# Substitutions at the interface of an antibody Fv with rice elicitor-responsive protein 3

The target is elicitor-responsive protein 3 from Oryza sativa subsp. indica. Its binding site combines a face of β-strands with a short helix and adjoining loops.

Target sequence: MVQGTLEVLLVGAKGLENTDYLCNMDPYAVLKCRSQEQKSSVASGKGSDPEWNETFMFSVTHNATELIIKLMDSDSGTDDDFVGEATISLEAIYTEGSIPPTVYNVVKEEEYRGEIKVGLTFTPEDDRDRGLSEEDIGGWKQSS

Starting Fv: VH: EVTLKESGPALVKPTQTLTLTCTFSGFSLSTPGFQVGWIRQPPGKALEWLANINIKGKKYYNPSLKNRLTISKDTSKNQVVLTMTNMDPVDTATYYCARIAHFGFAVWGQGTMVTVSS VL: DIQMTQSPSSLSASVGDRVTITCLASEDIYNVLAWYQQKPGKAPKLLIYAASKLESGVPSRFSGSGSGTDYTLTISSLQPEDFATYYCQQMVSPPYTFGGGTKVEIK

Backbone model:
Amino acid sequence: MVQGTLEVLLVGAKGLENTDYLCNMDPYAVLKCRSQEQKSSVASGKGSDPEWNETFMFSVTHNATELIIKLMDSDSGTDDDFVGEATISLEAIYTEGSIPPTVYNVVKEEEYRGEIKVGLTFTPEDDRDRGLSEEDIGGWKQSS
Amino acid sequence: EVTLKESGPALVKPTQTLTLTCTFSGFSLSTPGFQVGWIRQPPGKALEWLANINIKGKKYYNPSLKNRLTISKDTSKNQVVLTMTNMDPVDTATYYCARIAHFGFAVWGQGTMVTVSS
Amino acid sequence: DIQMTQSPSSLSASVGDRVTITCLASEDIYNVLAWYQQKPGKAPKLLIYAASKLESGVPSRFSGSGSGTDYTLTISSLQPEDFATYYCQQMVSPPYTFGGGTKVEIK
Repeated sequence: MVQGTLEVLLVGAKGLENTDYLCNMDPYAVLKCRSQEQKSSVASGKGSDPEWNETFMFSVTHNATELIIKLMDSDSGTDDDFVGEATISLEAIYTEGSIPPTVYNVVKEEEYRGEIKVGLTFTPEDDRDRGLSEEDIGGWKQSS
Repeated sequence: EVTLKESGPALVKPTQTLTLTCTFSGFSLSTPGFQVGWIRQPPGKALEWLANINIKGKKYYNPSLKNRLTISKDTSKNQVVLTMTNMDPVDTATYYCARIAHFGFAVWGQGTMVTVSS
Repeated sequence: DIQMTQSPSSLSASVGDRVTITCLASEDIYNVLAWYQQKPGKAPKLLIYAASKLESGVPSRFSGSGSGTDYTLTISSLQPEDFATYYCQQMVSPPYTFGGGTKVEIK
């Protein structure tokens, strides 16, 4: 059983459609992996083509099979509109380790609502019987 | 502790084939999410990416060197091997292996200097 | 191939100075950009990934910014140990190209 960190790069979206409104959208994303949920900033002023370039970290186990990204429209009132969602399978990331930004369909009620561009990395943690200490961390480390 | 160590000859004659081995400690090449690459640096010059390999053996090569490079792995020995044919003095460089994480090369070996000369 | 152009190629600065290094990509790289520090005789070390995220253990005086094709590494208060050569790299598509490097010298 492998545990690690899934890091999600939310680049942006293109061609988002919410035909219920006459104004520009102010989209934001809600990312969910199992019970963990995180929100992007609101992409004001870009309408259907938001740009975020934000990263999100999720602790995952081998039980995590998908990442759900819901796109919402932040309006002037208290009720945000659901634009659509993308479902991203995590099976490939456990093989690749790093998947550069890839396009995924945004769907609402089985209708295409645009696309998002998302990059993924998975950094496995060693199992607990290897006893990670602060001196054993790979990568960059300041002299102590 | 995860470490990488390059090994191979320090001196190679022109036209010979270079074989470099990257040996991993503290981490398995079969671990999900593992990918390793090779990068070289001629003395006083910029870094140049050579090749990557993932845990299923899918290979990625620098197109400018594709016909000269072969990357492979031996999971049982925890090793990744780079072979470069038809060596030339311009290939004199320090060769590094490195582990991919965070959309980049997060953990590097110390490097091994390879000189190509008659 | 995506070309990465770094500037300046070298600079001299005093301890405490703010240092800015730029990296221009020949096409959009969607913030899939890394910054490395390399000291003489040593392997490169990852400083910043995804354009703006600090690798674990990297001092907070280092920061990265930018989007699209234009990216910047900033050292807010240069320290003696920051004498090094800095490289950017795109990881969007093979070949995974590096910038030409910026050598930072302490006056």

All structures and binding outcomes here are computed predictions, not measurements. Binder residues are marked HC (heavy chain) or LC (light chain), and unmarked residues belong to the target. Numbering is sequential along each chain. Each variant is built on and compared with the best design so far, called the reference.

## HC I100R and LC K53N

HC I100 grazes S98, while LC K53 lies against T55 and hydrogen-bonds to it. This variant is thought to leave the Fv slightly better able to bind, and it becomes the reference. The arginine rests more fully on S98 and the asparagine keeps the T55 bond; either could supply the gain.

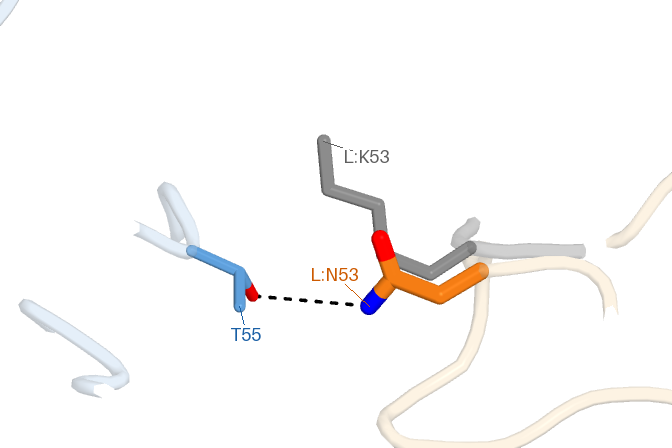
LC K53N beside T55, with the old side chain gray, the new one orange and the target blue. Here and below, any dashes link polar atoms that lie close in one sampled model; the text goes by what most predictions agree on, which may be fewer bonds.

## HC P32S and HC G33F

HC P32 sits against V2, H62 and Y94, and HC G33 shares a backbone hydrogen bond with Y94. The binder bearing both substitutions is predicted to engage far less tightly than the reference. No reliable pose emerges. Losing proline's rigidity or crowding the glycine position may distort CDR-H1.

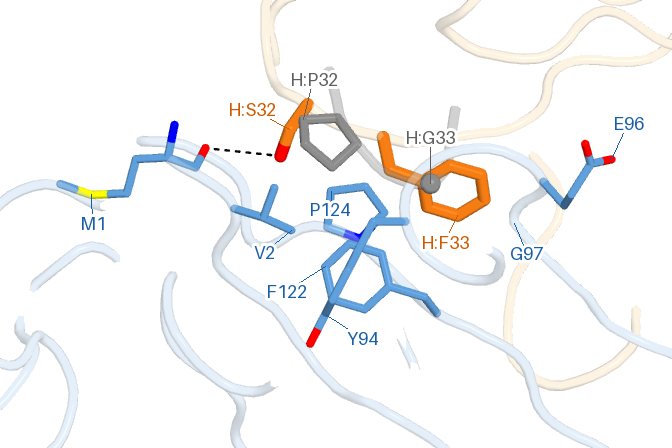
HC G33F and HC P32S with V2, Y94, E96 and P124.

## HC F27I and HC H102L

HC F27 contacts D127, and HC H102 hydrogen-bonds to E7. Together the substitutions greatly weaken predicted binding and leave the pose uncertain. Leucine cannot hydrogen-bond through its side chain, though losing the phenyl ring may also matter.

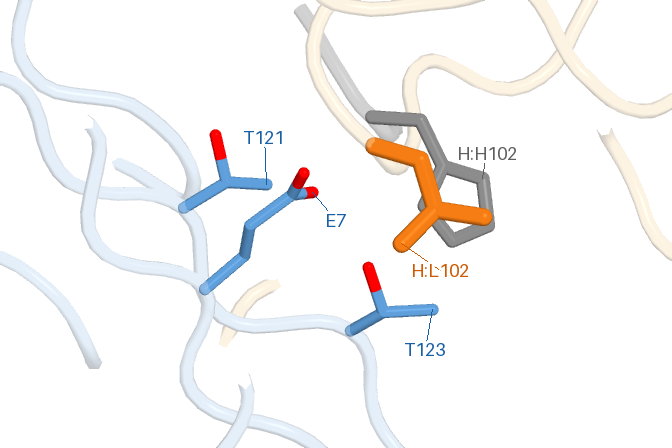
HC H102L with E7, T121 and T123.

## HC N54Q and LC V92D

HC N54 hydrogen-bonds to E96, and LC V92 brushes P100. Following these substitutions, the modelled complex shows severely impaired binding. Its geometry is unreliable, but a carboxylate beside nonpolar P100 is a plausible cost, as is a longer amide near E96.

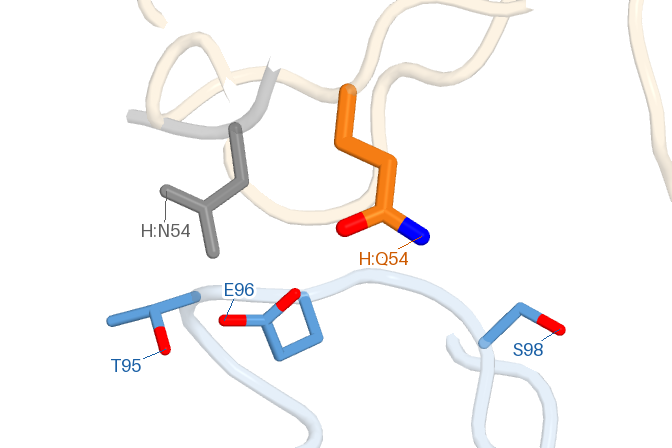
HC N54Q with T95, E96 and S98.

## HC P32A and LC N53K

HC P32 touches V2, H62 and Y94, while LC N53 bonds to T55. The expectation is that this pair weakens binding sharply. No dependable pose results. Since the starting design accommodates the lysine, suspicion falls on removing the proline.

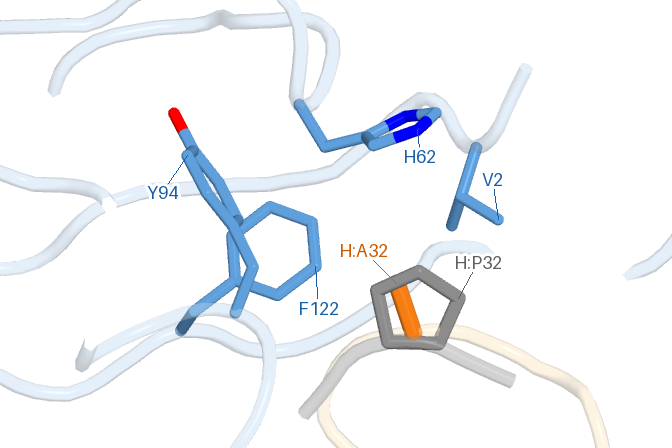
HC P32A with V2, H62, Y94 and F122.

## HC T31Y, HC G33I, HC Y60H and LC V32K

HC T31 rests on P124 and LC V32 on P101; HC G33 and HC Y60 hydrogen-bond to Y94 and E96, respectively. This variant is predicted to be far less able to bind. With several contacts altered and no trustworthy pose, the cause cannot be assigned.

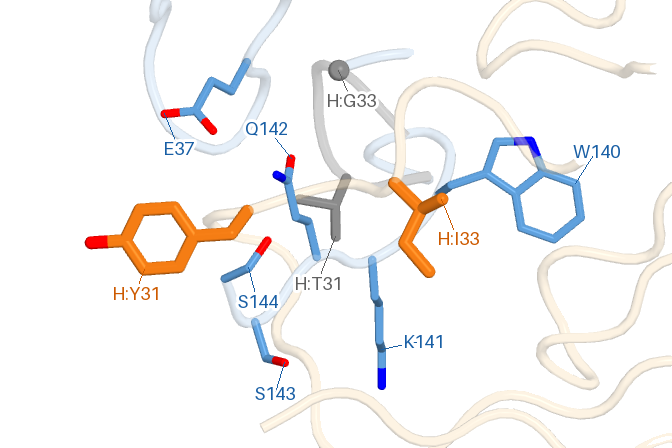
HC T31Y and HC G33I near E37 and W140, with the old binder laid onto the new pose.

## HC Q35N, HC I55L, HC G57D and LC V92Y

HC Q35 bonds to the E96 backbone, HC I55 contacts T95, LC V92 grazes P100, and HC G57 lacks a steady partner. The substituted binder is modelled as engaging more tightly and becomes the reference.

The pose shifts. HC N35 retains its bond, HC L55 adds a backbone hydrogen bond with T95, and HC N54 settles against E96, while HC D57 makes no lasting contact. LC Y92 covers P100 and P101. Aromatic rings pack well on proline, so this may contribute alongside the closer fit to the helix.

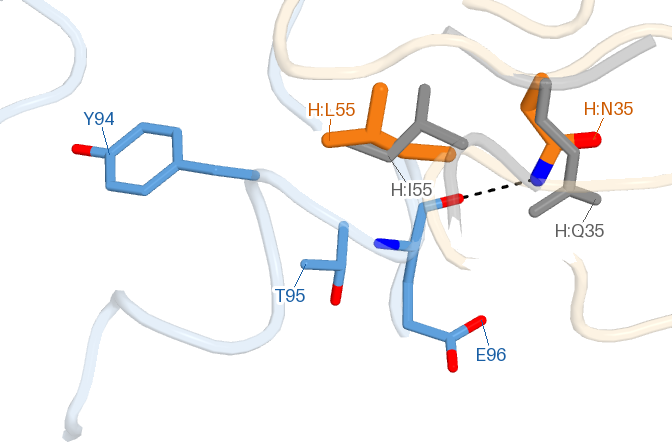
HC I55L and HC Q35N with Y94, T95 and E96.

## HC A106G and LC S52N

Neither original residue contacts the target consistently. The pair has essentially no effect on predicted binding, and the reference stands. LC N52 skims target N53. Elsewhere, new bonds to D127 and D129 may offset lost packing on T123 and P124.

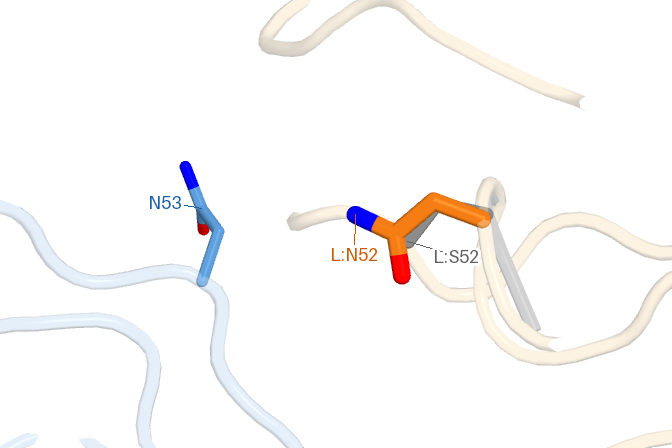
LC S52N beside target N53.

## HC G33V and LC V32I

HC G33 bonds to the Y94 backbone, and LC V32 lies on P101. Following these substitutions, computed binding is greatly impaired, with no settled pose. Every variant replacing this glycine fares similarly, suggesting that the close backbone approach leaves little room for a bulky side chain.

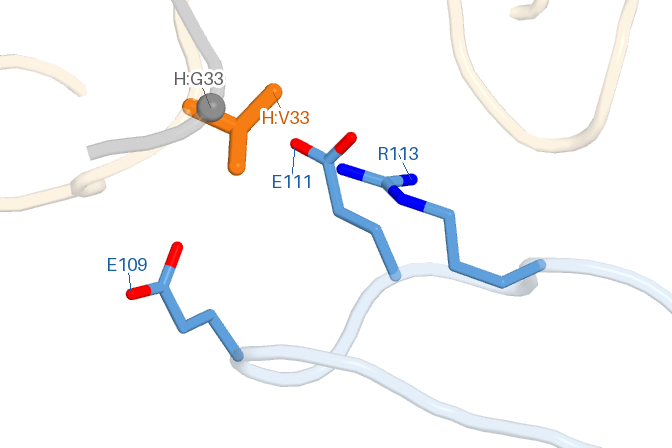
HC G33V near E109, E111 and R113, with the old binder laid onto the new pose.

## HC P32S and LC Y92F

HC P32 contacts V2 and H62, while LC Y92 covers P100 and P101. These substitutions are expected to weaken binding greatly. The pose is unresolved, but phenylalanine preserves the aromatic ring, making the proline the likelier loss.

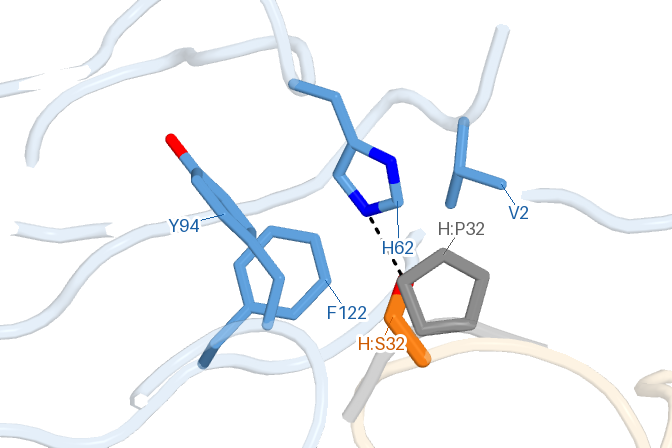
HC P32S with V2, H62, Y94 and F122.

## HC V36A and HC K59T

Neither HC V36 nor HC K59 has a stable target contact. The variant is thought to leave the Fv better able to bind, and it becomes the reference. The new residues also lack steady contacts, while HC F27 replaces HC R99 in packing against P124. The contacts do not explain the gain, which may reflect loop positioning.

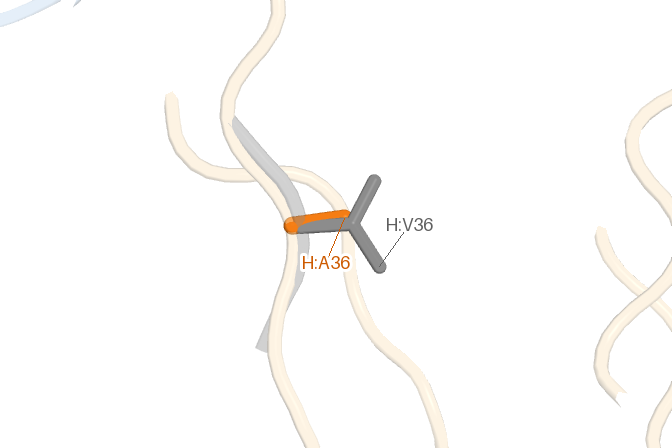
HC V36A, with no target residue close enough to draw.

## HC H102Q and LC Y49K

Both original residues hydrogen-bond to E7, and HC H102 also touches T123. The binder bearing this pair is predicted to engage much less tightly. HC Q102 bonds to T123, and LC K49 only brushes E7 and G138. Losing both E7 bonds probably outweighs new contacts with R130 and G131; a nearby positive charge appears to be no replacement.

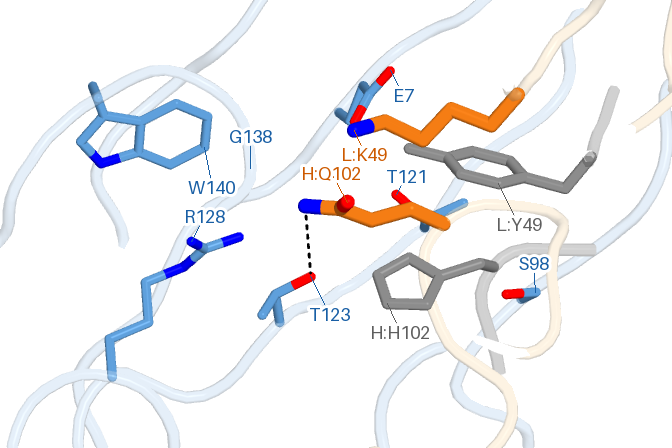
HC H102Q and LC Y49K with E7, T123 and G138.

## HC P32A, HC N35R, HC L55I and LC Y92V

HC P32 meets V2 and H62, HC N35 and HC L55 bond to the helix backbone, and LC Y92 covers P100 and P101. The combination greatly weakens predicted binding and yields no credible pose. Proline loss, arginine's bulk and reduced packing could all contribute.

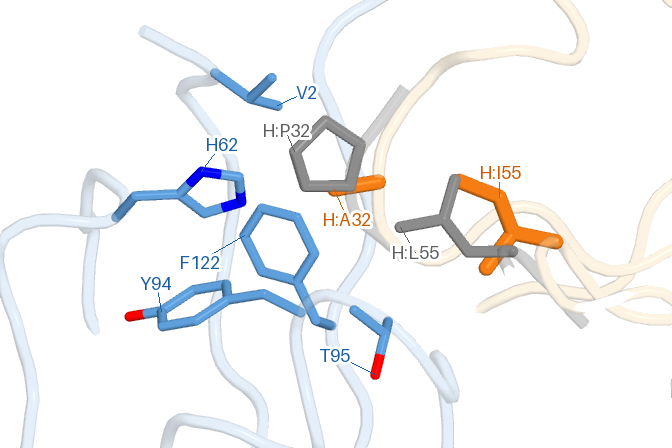
HC P32A and HC L55I with V2, H62, Y94 and T95.

## HC R99F and HC F103E

HC R99 bonds to the P124 backbone, and HC F103 lies across L9, G119, L120 and T121. Following these substitutions, the modelled complex shows severely impaired binding and an uncertain pose. Glutamate probably suits this largely nonpolar patch poorly, and phenylalanine cannot reproduce arginine's hydrogen bond.

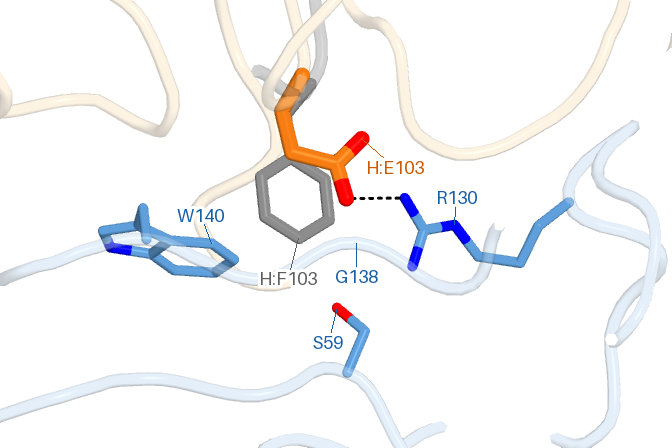
HC F103E near S59, R130 and W140, with the old binder laid onto the new pose.

## HC N54S and HC A101M

HC N54 touches T95 and bonds to E96, while HC A101 contacts T123. The prediction is that binding stays about the same, so the reference is kept. Serine loses the bond, and methionine remains on T123. Among other rearrangements, a new salt bridge from HC R99 to D126 may compensate.

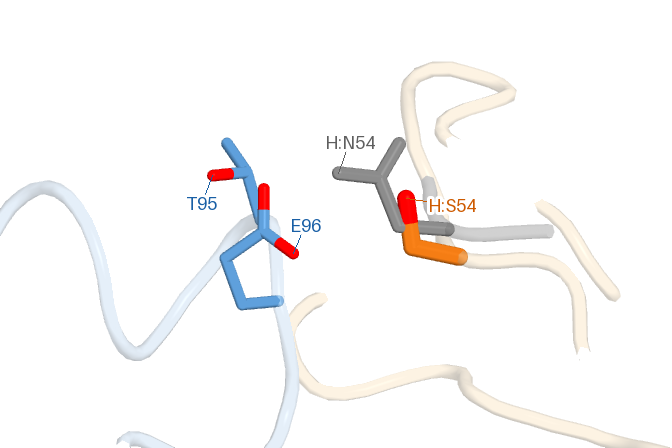
HC N54S with T95 and E96.

## HC R100M and LC N31V

HC R100 rests on S98, and LC N31 on target N53. This variant is thought to be about as able to bind as the reference and is not retained. Methionine only grazes S98, but valine adds contact with L9 and HC F103 reaches S98, possibly balancing the loss.

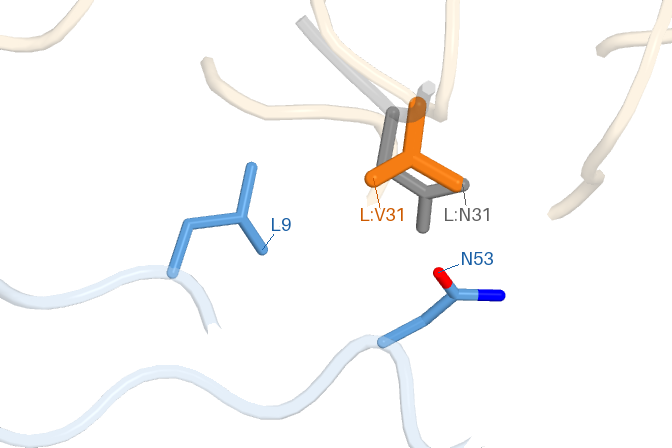
LC N31V with target L9 and N53.

## HC P32G and HC L55I

HC P32 contacts V2 and H62, and HC L55 shares a backbone bond with T95. The binder bearing both substitutions is computed to engage far less tightly. Glycine makes only glancing contacts, and isoleucine touches T95 without the bond. A more flexible CDR-H1 and a looser hold on the helix are plausible causes.

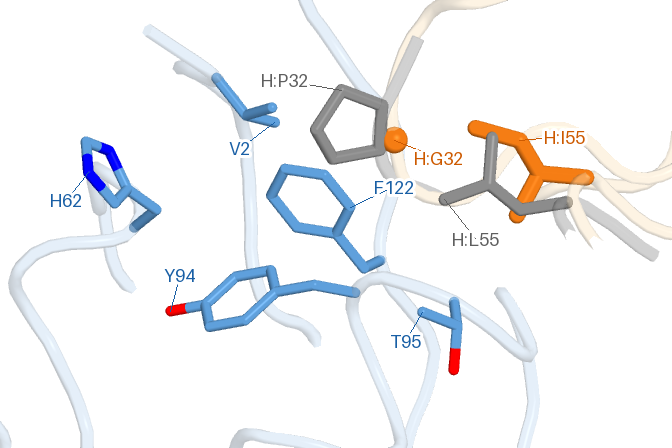
HC P32G and HC L55I with V2, H62, Y94 and T95.

## HC R100I and LC M91L

HC R100 lies against S98, while LC M91 has no persistent contact. The pair has no appreciable effect on predicted binding, and the reference remains. Isoleucine scarcely reaches S98 and leucine gains no partner, suggesting that the arginine's packing is dispensable.

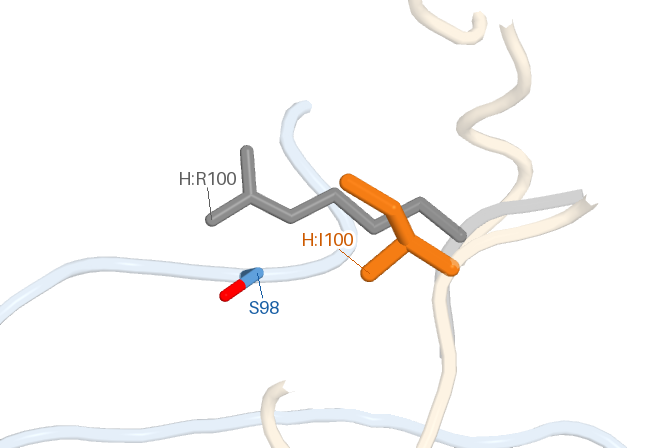
HC R100I beside S98.

## The best design and what the predictions favor

The best design carries HC Q35N, HC V36A, HC I55L, HC G57D, HC K59T, HC I100R, LC K53N and LC V92Y. It is predicted to bind far better than the start, with a confidently modelled interface.

Final Fv: VH: EVTLKESGPALVKPTQTLTLTCTFSGFSLSTPGFNAGWIRQPPGKALEWLANINLKDKTYYNPSLKNRLTISKDTSKNQVVLTMTNMDPVDTATYYCARRAHFGFAVWGQGTMVTVSS VL: DIQMTQSPSSLSASVGDRVTITCLASEDIYNVLAWYQQKPGKAPKLLIYAASNLESGVPSRFSGSGSGTDYTLTISSLQPEDFATYYCQQMYSPPYTFGGGTKVEIK

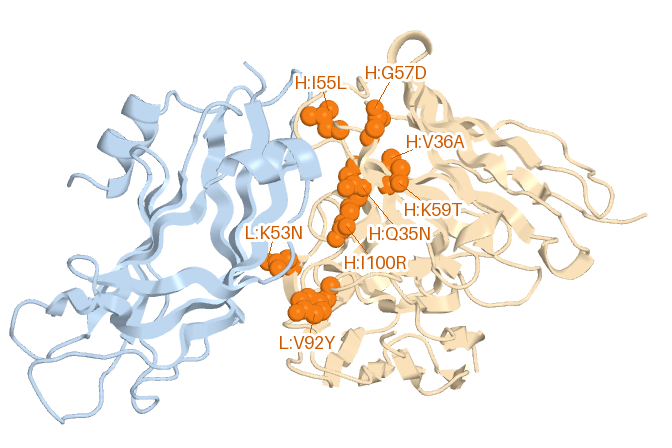
The final complex, with the target pale blue, the binder pale orange and side chains differing from the start as orange spheres.

Because substitutions always come in groups, preferences at single positions are inferences. Around the helix, the predictions favor rigid HC P32, small HC G33, and hydrogen bonds to the backbone of Y94, T95 and E96 from HC G33, HC L55 and HC N35. They favor aromatic rings at HC 103, over the strands, and LC 92, over P100 and P101, together with hydrogen-bond donors for E7 at HC H102 and LC Y49.

HC 100, HC 101 and LC 31 appear more tolerant, and HC 54 accepts serine in the pairing tried. The predictions argue against replacing the CDR-H1 proline or glycine, giving up both E7 bonds, or placing acidic side chains against the nonpolar patches.